# Fitting a minibinder to an archaeal HEPN domain protein

Charged side chains are comfortable in water, and burying them costs energy unless they find suitable partners. Nonpolar side chains benefit from burial, provided the shapes fit. The site on this target, a HEPN domain-containing protein from Archaea, posed both problems at once, mixing acidic, basic and aromatic residues across its helices and loops.

Target sequence: MEDIIKEKISADHLLYVSLKYTKTCDVILNLISRWKSLIETAFDSLLREGVERGFVPHKPISPKQRIEFIKKYYSKYPQIQEVIPLYIFFKRIPDLEKSREGEFRKNVNLKVYEKNKETNINMEKLGEYAEIINEFVAATKEILYNKR

The starting design was an 89-residue minibinder that met the target with two helices.

Starting sequence: SNKRNQLKSEEAWLEKLAELRKQIGHFADDIQAEVRILQRLQRALKKAKKDGDKKKAKETQEIIKGAKIAIRATVIEKNKVIKVLEELL

Here is the predicted structure of the unmutated complex.
Amino acid sequence: MEDIIKEKISADHLLYVSLKYTKTCDVILNLISRWKSLIETAFDSLLREGVERGFVPHKPISPKQRIEFIKKYYSKYPQIQEVIPLYIFFKRIPDLEKSREGEFRKNVNLKVYEKNKETNINMEKLGEYAEIINEFVAATKEILYNKR
Amino acid sequence: SNKRNQLKSEEAWLEKLAELRKQIGHFADDIQAEVRILQRLQRALKKAKKDGDKKKAKETQEIIKGAKIAIRATVIEKNKVIKVLEELL
């Protein structure tokens, strides 16, 4: 849990300090990468805990199985389930077509193109993602410290 | 304490060291990226001055001030983690 909190501090620094002063798509991409790492760290902790408590059968053997096990064995936790599509999206972003708008201004925007869909990763969208991450971290903390 | 408890304590200590080093690495990468942005801005400022574009030069100078603040803030956070790591060694 301590490692998850430290990654959260690193992500919050990018969101609330770095983006305040250098509103660039490079910093947006770094933030997304940091949130991806946070989610991976948390998923590994959750599955290790599930194996230890006996409701996860074994450690996942692949990144695909890691997601599958989170879906299956943490299905009762909407905050855990909600982060899954966000994590999958964050993993794809490096390989997607992107364009940059409004750099160094409040309307900074990383546009991401996926087939027939355009996603605008602006300051408002980053705030929405941050709230999903906050709820995920809180739920993860409750699970890891609650030894039922 | 027995040998098993001593080994678990060493494993926890080693894991904490590894996580602190990972966090230091993240801040170092962020600093490097911000320095590259600053270098781009400094080149843009020189071009704006050479072109006589006083408005662009002034705007770029203000952005450079912000970039330097962000770099310093990230260095401060990195140094805090380094200090925590040094306390464990």
């Amino acid at each position: 849990m301590e490692d998850i909190i430290k990654e959260k501090i690193s992500a919050d620094h990018l969101l609330y300090v770095s983006l305040k002063y250098t509103k660039t798509c490079d910093v947006i991409l770094n933030l997304i990468s940091r949130w991806k790492s946070l989610i991976e760290t948390a998923f590994d902790s959750l599955l290790r805990e599930g194996v230890e408590r006996g409701f996860v059968p074994h450690k996942p053997i692949s990144p695909k199985q890691r997601i599958e096990f989170i879906k299956k064995y943490y299905s009762k936790y909407p905050q855990i389930q909600e982060v899954i599509p966000l994590y999958i999206f964050f993993k794809r972003i490096p390989d997607l077509e992107k364009s940059r708008e409004g750099e160094f201004r409040k309307n900074v925007n990383l546009k991401v193109y996926e087939k027939n869909k355009e996603t605008n990763i602006n300051m408002e969208k980053l705030g929405e993602y941050a709230e999903i991450i906050n709820e995920f971290v809180a739920a993860t903390k409750e699970i890891l410290y609650n030894k039922r | 304490s027995n040998k098993r408890n001593q080994l678990k304590s060493e494993e926890a200590w080693l894991e904490k060291l590894a996580e602190l080093r990972k966090q230091i690495g993240h801040f170092a990468d962020d600093i490097q990226a911000e320095v590259r942005i600053l270098q781009r801005l400094q080149r843009a400022l020189k071009k704006a001055k050479k072109d006589g574009d006083k408005k662009k030069a002034k705007e770029t100078q203000e952005i450079i001030k912000g970039a330097k603040i962000a770099i310093r803030a990230t260095v401060i956070e990195k140094n805090k983690v380094i200090k925590v790591l040094e306390e464990l060694l």

All structures and binding outcomes here were computational estimates, and none was measured. Each variant was made from, and compared with, the best design so far, called the template. Replacements were always in the binder.

## 1. Tyrosine at position 37

Per the model, I to Y at position 37 probably left recognition of the target intact. On the first helix, isoleucine had rested against target F104, and tyrosine also reached target T22 and T24. Binder R36 took over from R40 in pairing with target D26, while binder L41 lost contact with F104. Gains and losses may have cancelled, and the template kept isoleucine.

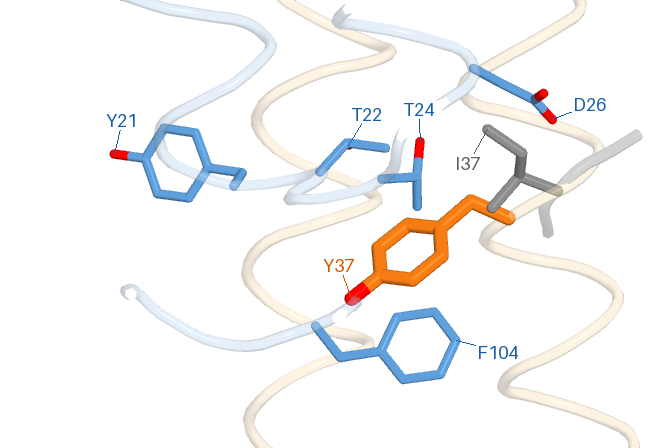
I to Y at position 37, with the old side chain in gray, the new one in orange and target residues, including T22, T24 and F104, in blue. In every panel, a dashed line is a polar contact in that particular model; the text counts only contacts that most of the models share.

## 2. Tyrosine at position 67

Where A to Y at position 67 was introduced, predicted affinity fell sharply. This second-helix alanine had only grazed target Y21 and T22. The variant could not be placed reliably, perhaps because a ring needed more room than was available.

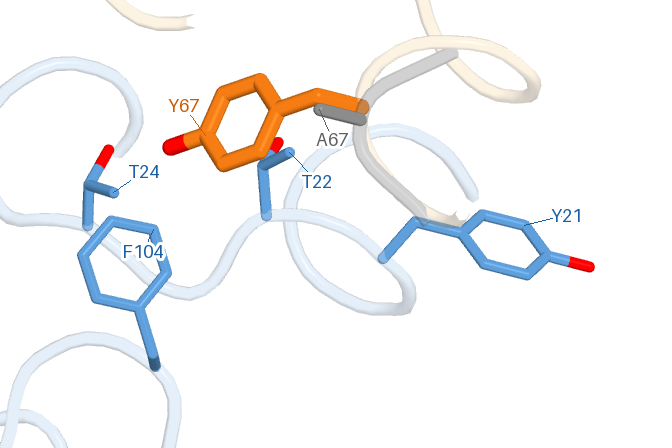
A to Y at position 67, laid onto the template's pose near target Y21 and T22.

## 3. Threonine at position 27

With F to T at position 27 in place, modelled binding was weaker than the template's. The first-helix phenylalanine had covered target S10 and H13. No dependable arrangement emerged for threonine, which was probably too small to supply that surface.

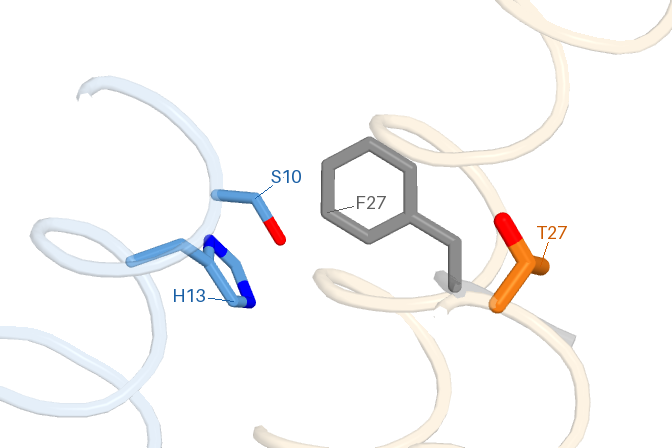
F to T at position 27, beside target S10 and H13.

## 4. Tyrosine at position 22

With K to Y at position 22, the computed complex seemed more loosely bound. Lysine had formed a salt bridge from the first helix to target E7. The new geometry was uncertain, but losing that charge pair was a plausible cause.

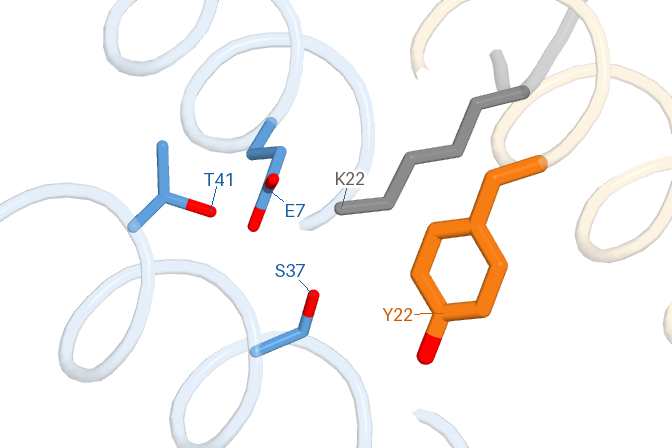
K to Y at position 22, with target E7, S37 and T41.

## 5. Proline at position 66

It seemed that G to P at position 66 left predicted affinity much lower. Glycine had lain at the edge of target Y21, and the variant had no trustworthy placement. Proline lacks a backbone hydrogen-bond donor and may have distorted the second helix.

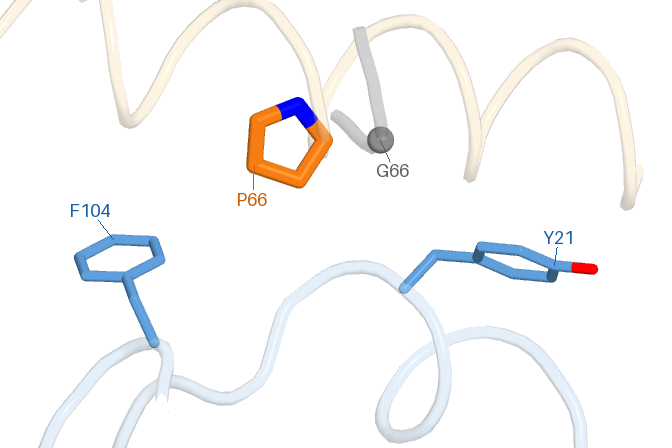
G to P at position 66, near target Y21 and F104.

## 6. Histidine at position 63

With I to H at position 63, the binder was expected to bind much more tightly. Both side chains leaned from the second helix onto target F104, so the contacts alone did not explain the gain. A flat ring may have suited phenylalanine better than a branched chain did. This variant became the template.

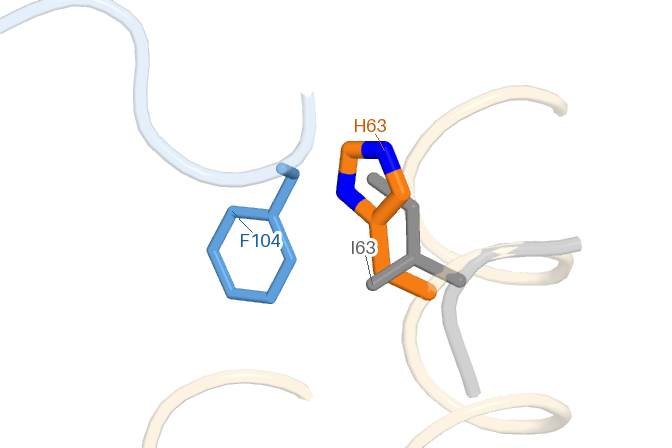
I to H at position 63, beside target F104.

## 7. Asparagine at 30 and valine at 69

Per the model, D to N at position 30 together with I to V at position 69 probably impaired recognition severely. On the first helix, asparagine still touched target L14 but reduced a salt bridge with target R34 to a hydrogen bond. Valine stayed against target Y21, and binder H26 gained hydrogen bonding to R34. The lost charge was a reasonable suspect, though neither replacement was tested alone.

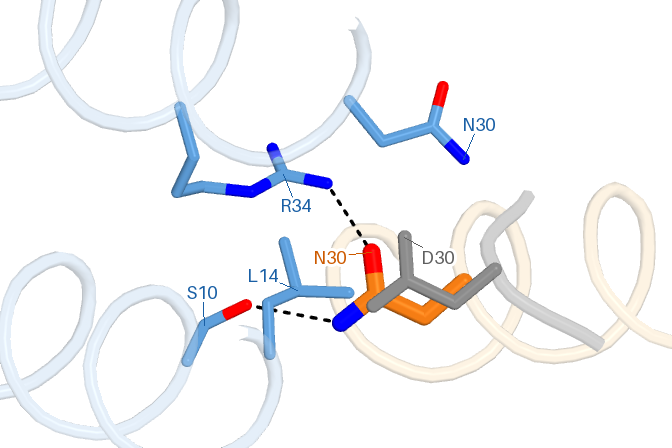
D to N at position 30, with target L14, N30 and R34.

## 8. Arginine at 33 and glycine at 67

Where A to R at position 33 and A to G at position 67 were combined, computed affinity dropped steeply. Arginine turned a glancing first-helix contact with target N30 into a hydrogen bond, but brought positive charge near target R34. Glycine, like alanine, only skimmed target Y21 and T22. Repulsion, a more flexible second helix or both could have been responsible.

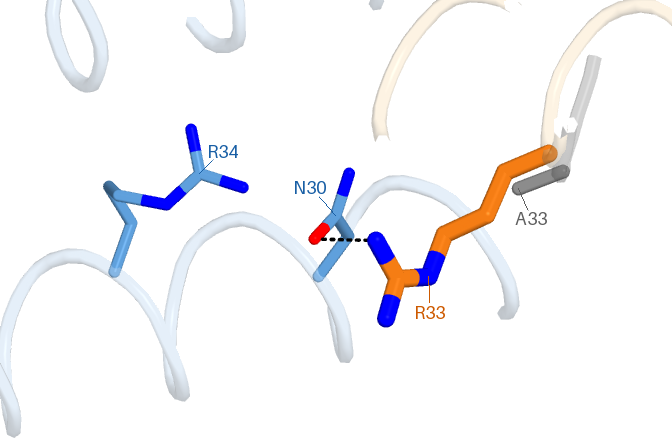
A to R at position 33, near target N30 and R34.

## 9. Asparagine at position 19

With E to N at position 19 in place, predicted binding was about the same as the template's. This first-helix glutamate had sat near the acidic target residues E2 and D3. Asparagine removed the like charge and still touched D3, but binder K16 lost its salt bridge to E2, possibly offsetting the relief. The template was unchanged.

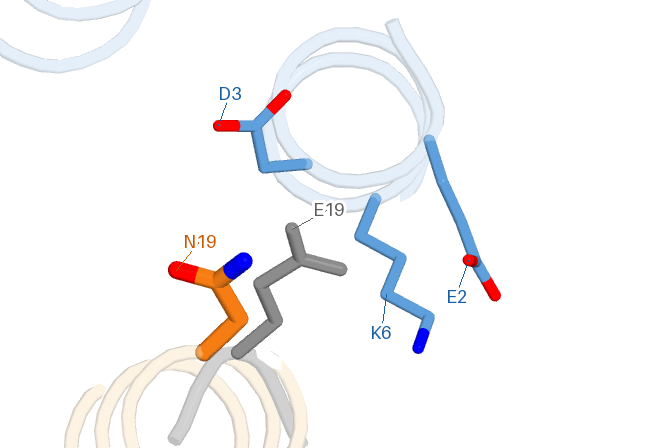
E to N at position 19, with target E2, D3 and K6.

## 10. Leucine at position 70

With A to L at position 70, the modelled complex seemed far more loosely bound. Alanine had brushed target S18, Y21 and T22 from the second helix, and the leucine variant could not be positioned with confidence. Those light contacts may have marked a tight space.

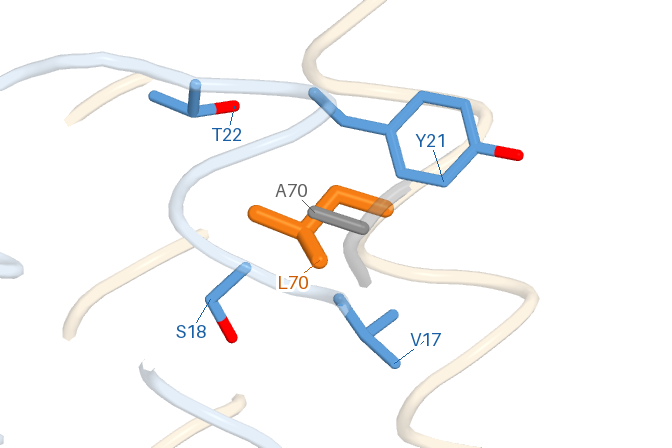
A to L at position 70, near target S18, Y21 and T22.

## 11. Aspartate at position 34

It appeared that E to D at position 34 left computed affinity far lower. Glutamate had reached from the first helix to hydrogen-bond with T22 in a target loop. Aspartate, equally charged but one carbon shorter, scarcely met target T22 and V27, suggesting that reach mattered here.

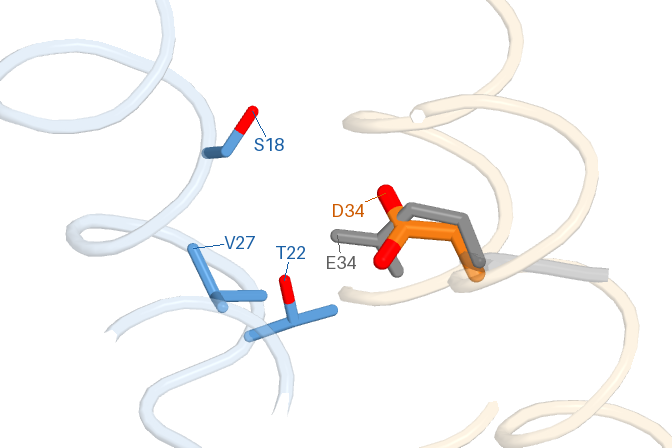
E to D at position 34, with target T22 and V27.

## 12. Methionine at position 69

With I to M at position 69, the binder was expected to bind about as tightly. Methionine preserved the contact with target Y21, so one sizeable nonpolar chain apparently stood in for another. Binder A70 also settled against Y21, while binder F27 lost target S10. Isoleucine stayed.

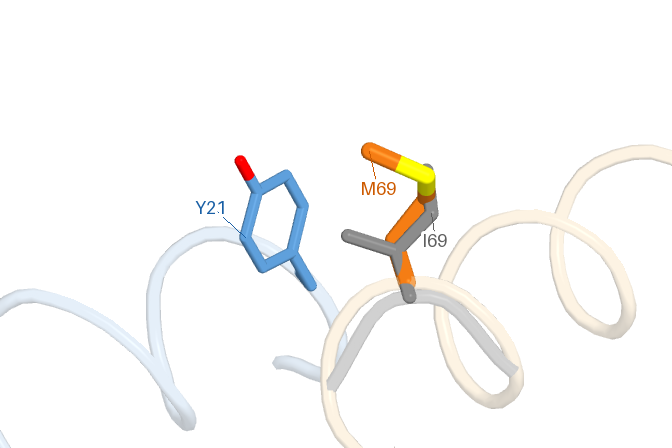
I to M at position 69, beside target Y21.

## 13. Lysine at position 19

Per the model, E to K at position 19 probably impaired recognition of the target. Lysine replaced a like-charge encounter with a salt bridge to target D3. However, binder K16 lost target E2 and binder L20 lost target K6. Lysine may also have been poorly suited to a patch containing the positive K6.

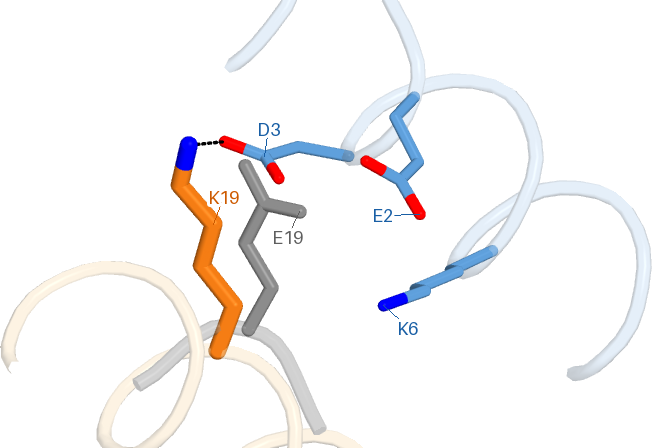
E to K at position 19, with target E2, D3 and K6.

## 14. Lysine at position 37

Where I to K at position 37 was introduced, predicted affinity plunged. In this template, isoleucine had nestled among target T22, T24, D26 and F104. The variant's placement was unreliable, but since tyrosine had been tolerated earlier, burying a charge seemed a likelier problem than size.

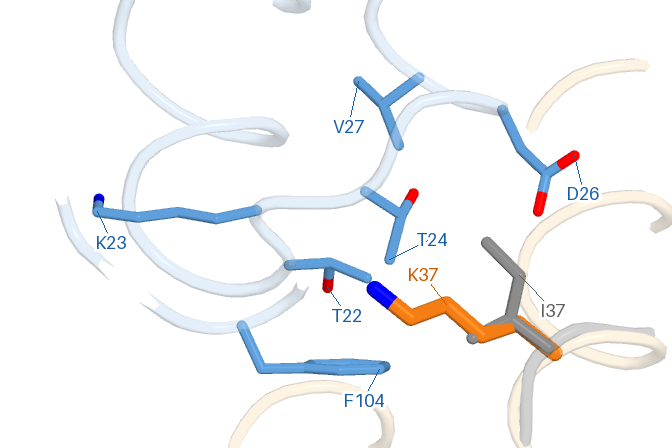
I to K at position 37, laid onto the template's pose near target T22, T24, D26 and F104.

## 15. Isoleucine at position 19

With E to I at position 19 in place, modelled binding was much stronger than the template's. Isoleucine lay against target D3 and K6, and binder E59 gained a salt bridge to target R105, although binder K16, L20 and F27 lost contacts. Because asparagine and lysine had not helped, nonpolar contact probably mattered more than simply removing the negative charge. This variant became the template.

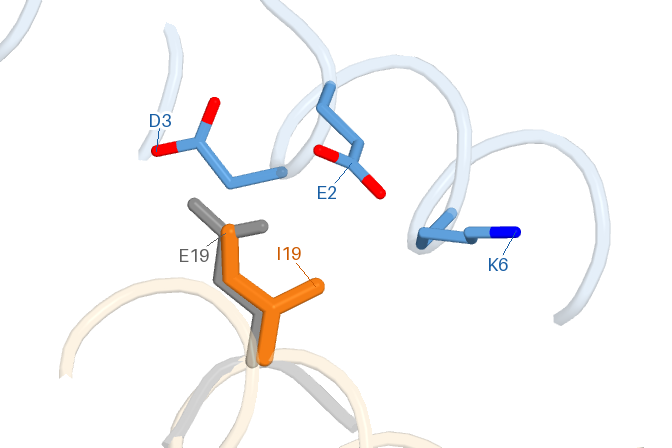
E to I at position 19, with target E2, D3 and K6.

## 16. Tyrosine at position 77

With E to Y at position 77, the predicted complex seemed more loosely bound. On the second helix, tyrosine made fuller contact with target H13 than glutamate had, while the bridge from binder E59 to target R105 disappeared. The local contacts did not explain the decline.

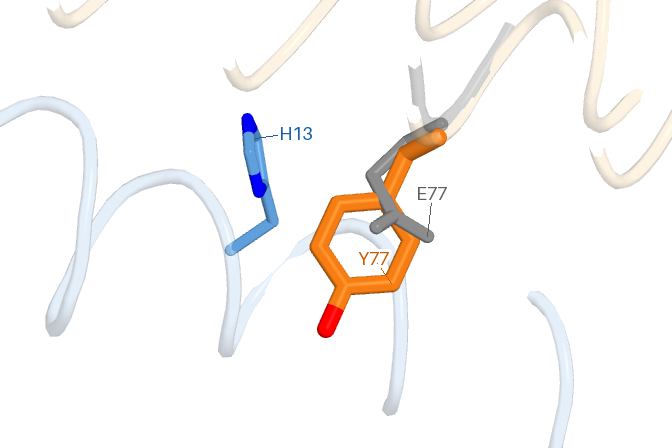
E to Y at position 77, beside target H13.

## 17. Lysine at position 40

It seemed that R to K at position 40 left computed affinity about where it was. The first-helix arginine had paired with target D26 while sitting near the like-charged target R100. Lysine made no lasting contact, perhaps giving up attraction and repulsion together. Arginine was retained.

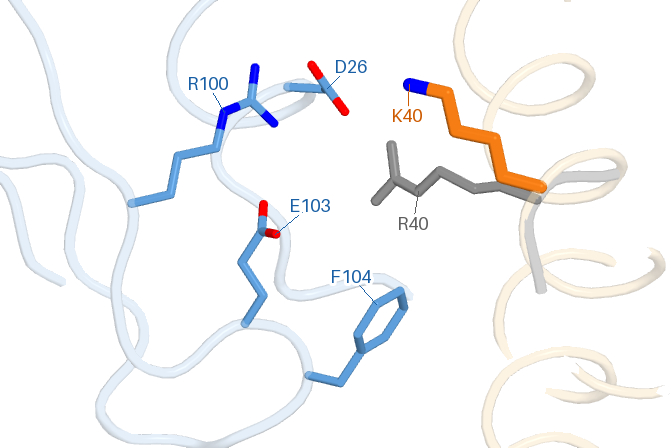
R to K at position 40, with target D26, R100 and E103.

## 18. Valine at 33 and lysine at 73

With A to V at position 33 and A to K at position 73, the binder was expected to bind more tightly. Both alanines had made only faint contact. Valine now met target D26, lysine stretched from the second helix across target V17 and Y21, and binder D30 gained a hydrogen bond to target N30. Better surface coverage may have helped, though neither replacement could be credited alone. Both entered the template.

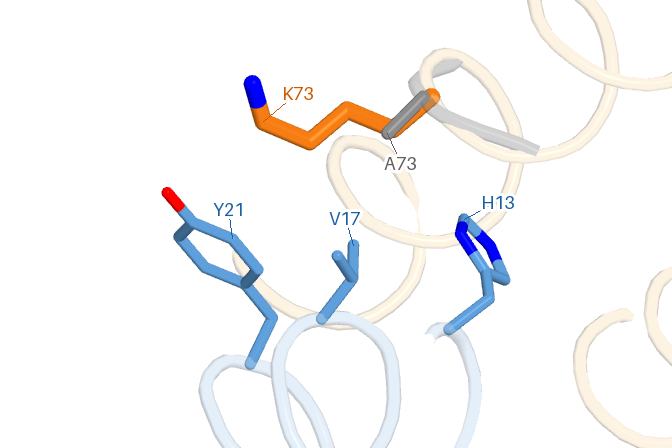
A to K at position 73, with target H13, V17 and Y21.

## 19. Histidine at position 69

Per the model, I to H at position 69 probably left recognition intact. Histidine kept the contact with target Y21 and added a hydrogen bond to it, which may only have repaid the cost of taking polar groups out of water. The template kept isoleucine.

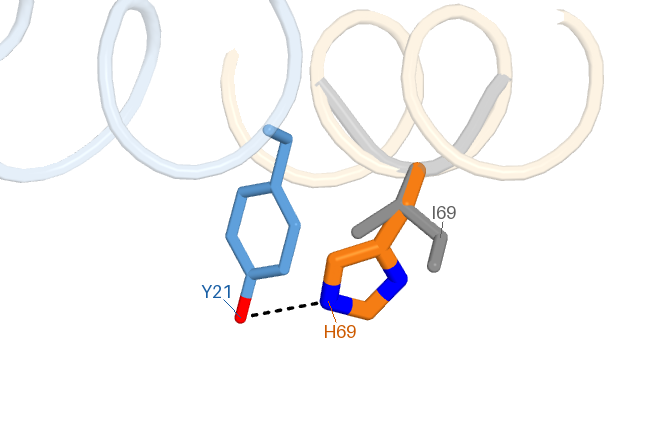
I to H at position 69, beside target Y21.

## What this target wants from a binder

The best design was variant 18, which carried I19, V33, H63 and K73 and was predicted to bind far better than the start, with a confidently modelled interface.

Final sequence: SNKRNQLKSEEAWLEKLAILRKQIGHFADDIQVEVRILQRLQRALKKAKKDGDKKKAKETQEHIKGAKIAIRKTVIEKNKVIKVLEELL

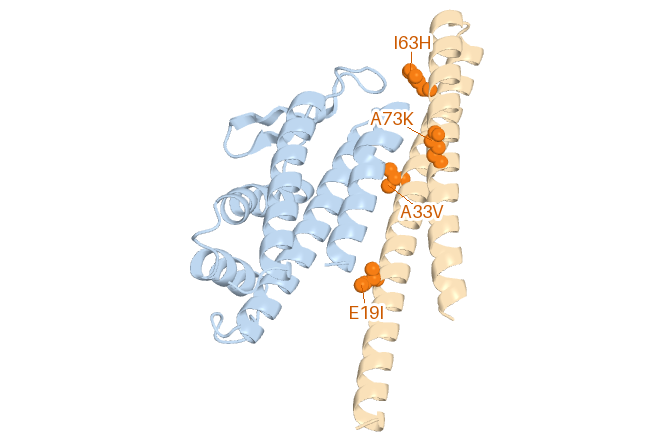
The final complex, with the target in pale blue, the binder in pale orange and side chains that differ from the start as orange spheres.

The predictions favored covering the target's rings. Binder H63, I37 and L41 gathered around target F104, with histidine preferred to isoleucine at 63 and a bulky, uncharged residue at 37. Target Y21 was covered by binder K73 and I69, the latter replaceable by methionine or histidine. Target H13 met the ring of binder F27 and a hydrogen bond from binder T74.

Among polar contacts, the predictions favored keeping binder K22 opposite target E7, the full reach of binder E34 toward target T22 and, less certainly, binder D30 opposite target R34. Charged surroundings did not always call for a charge: at binder position 19, isoleucine outperformed glutamate, asparagine and lysine. Binder V33 and K73 were supported only as a pair.

The predictions argued against bulky replacements for the binder's alanines at 67 and 70, proline at 66, lysine at 37 and tyrosine at 77. An added contact, even a salt bridge or hydrogen bond, was no guarantee of stronger predicted binding.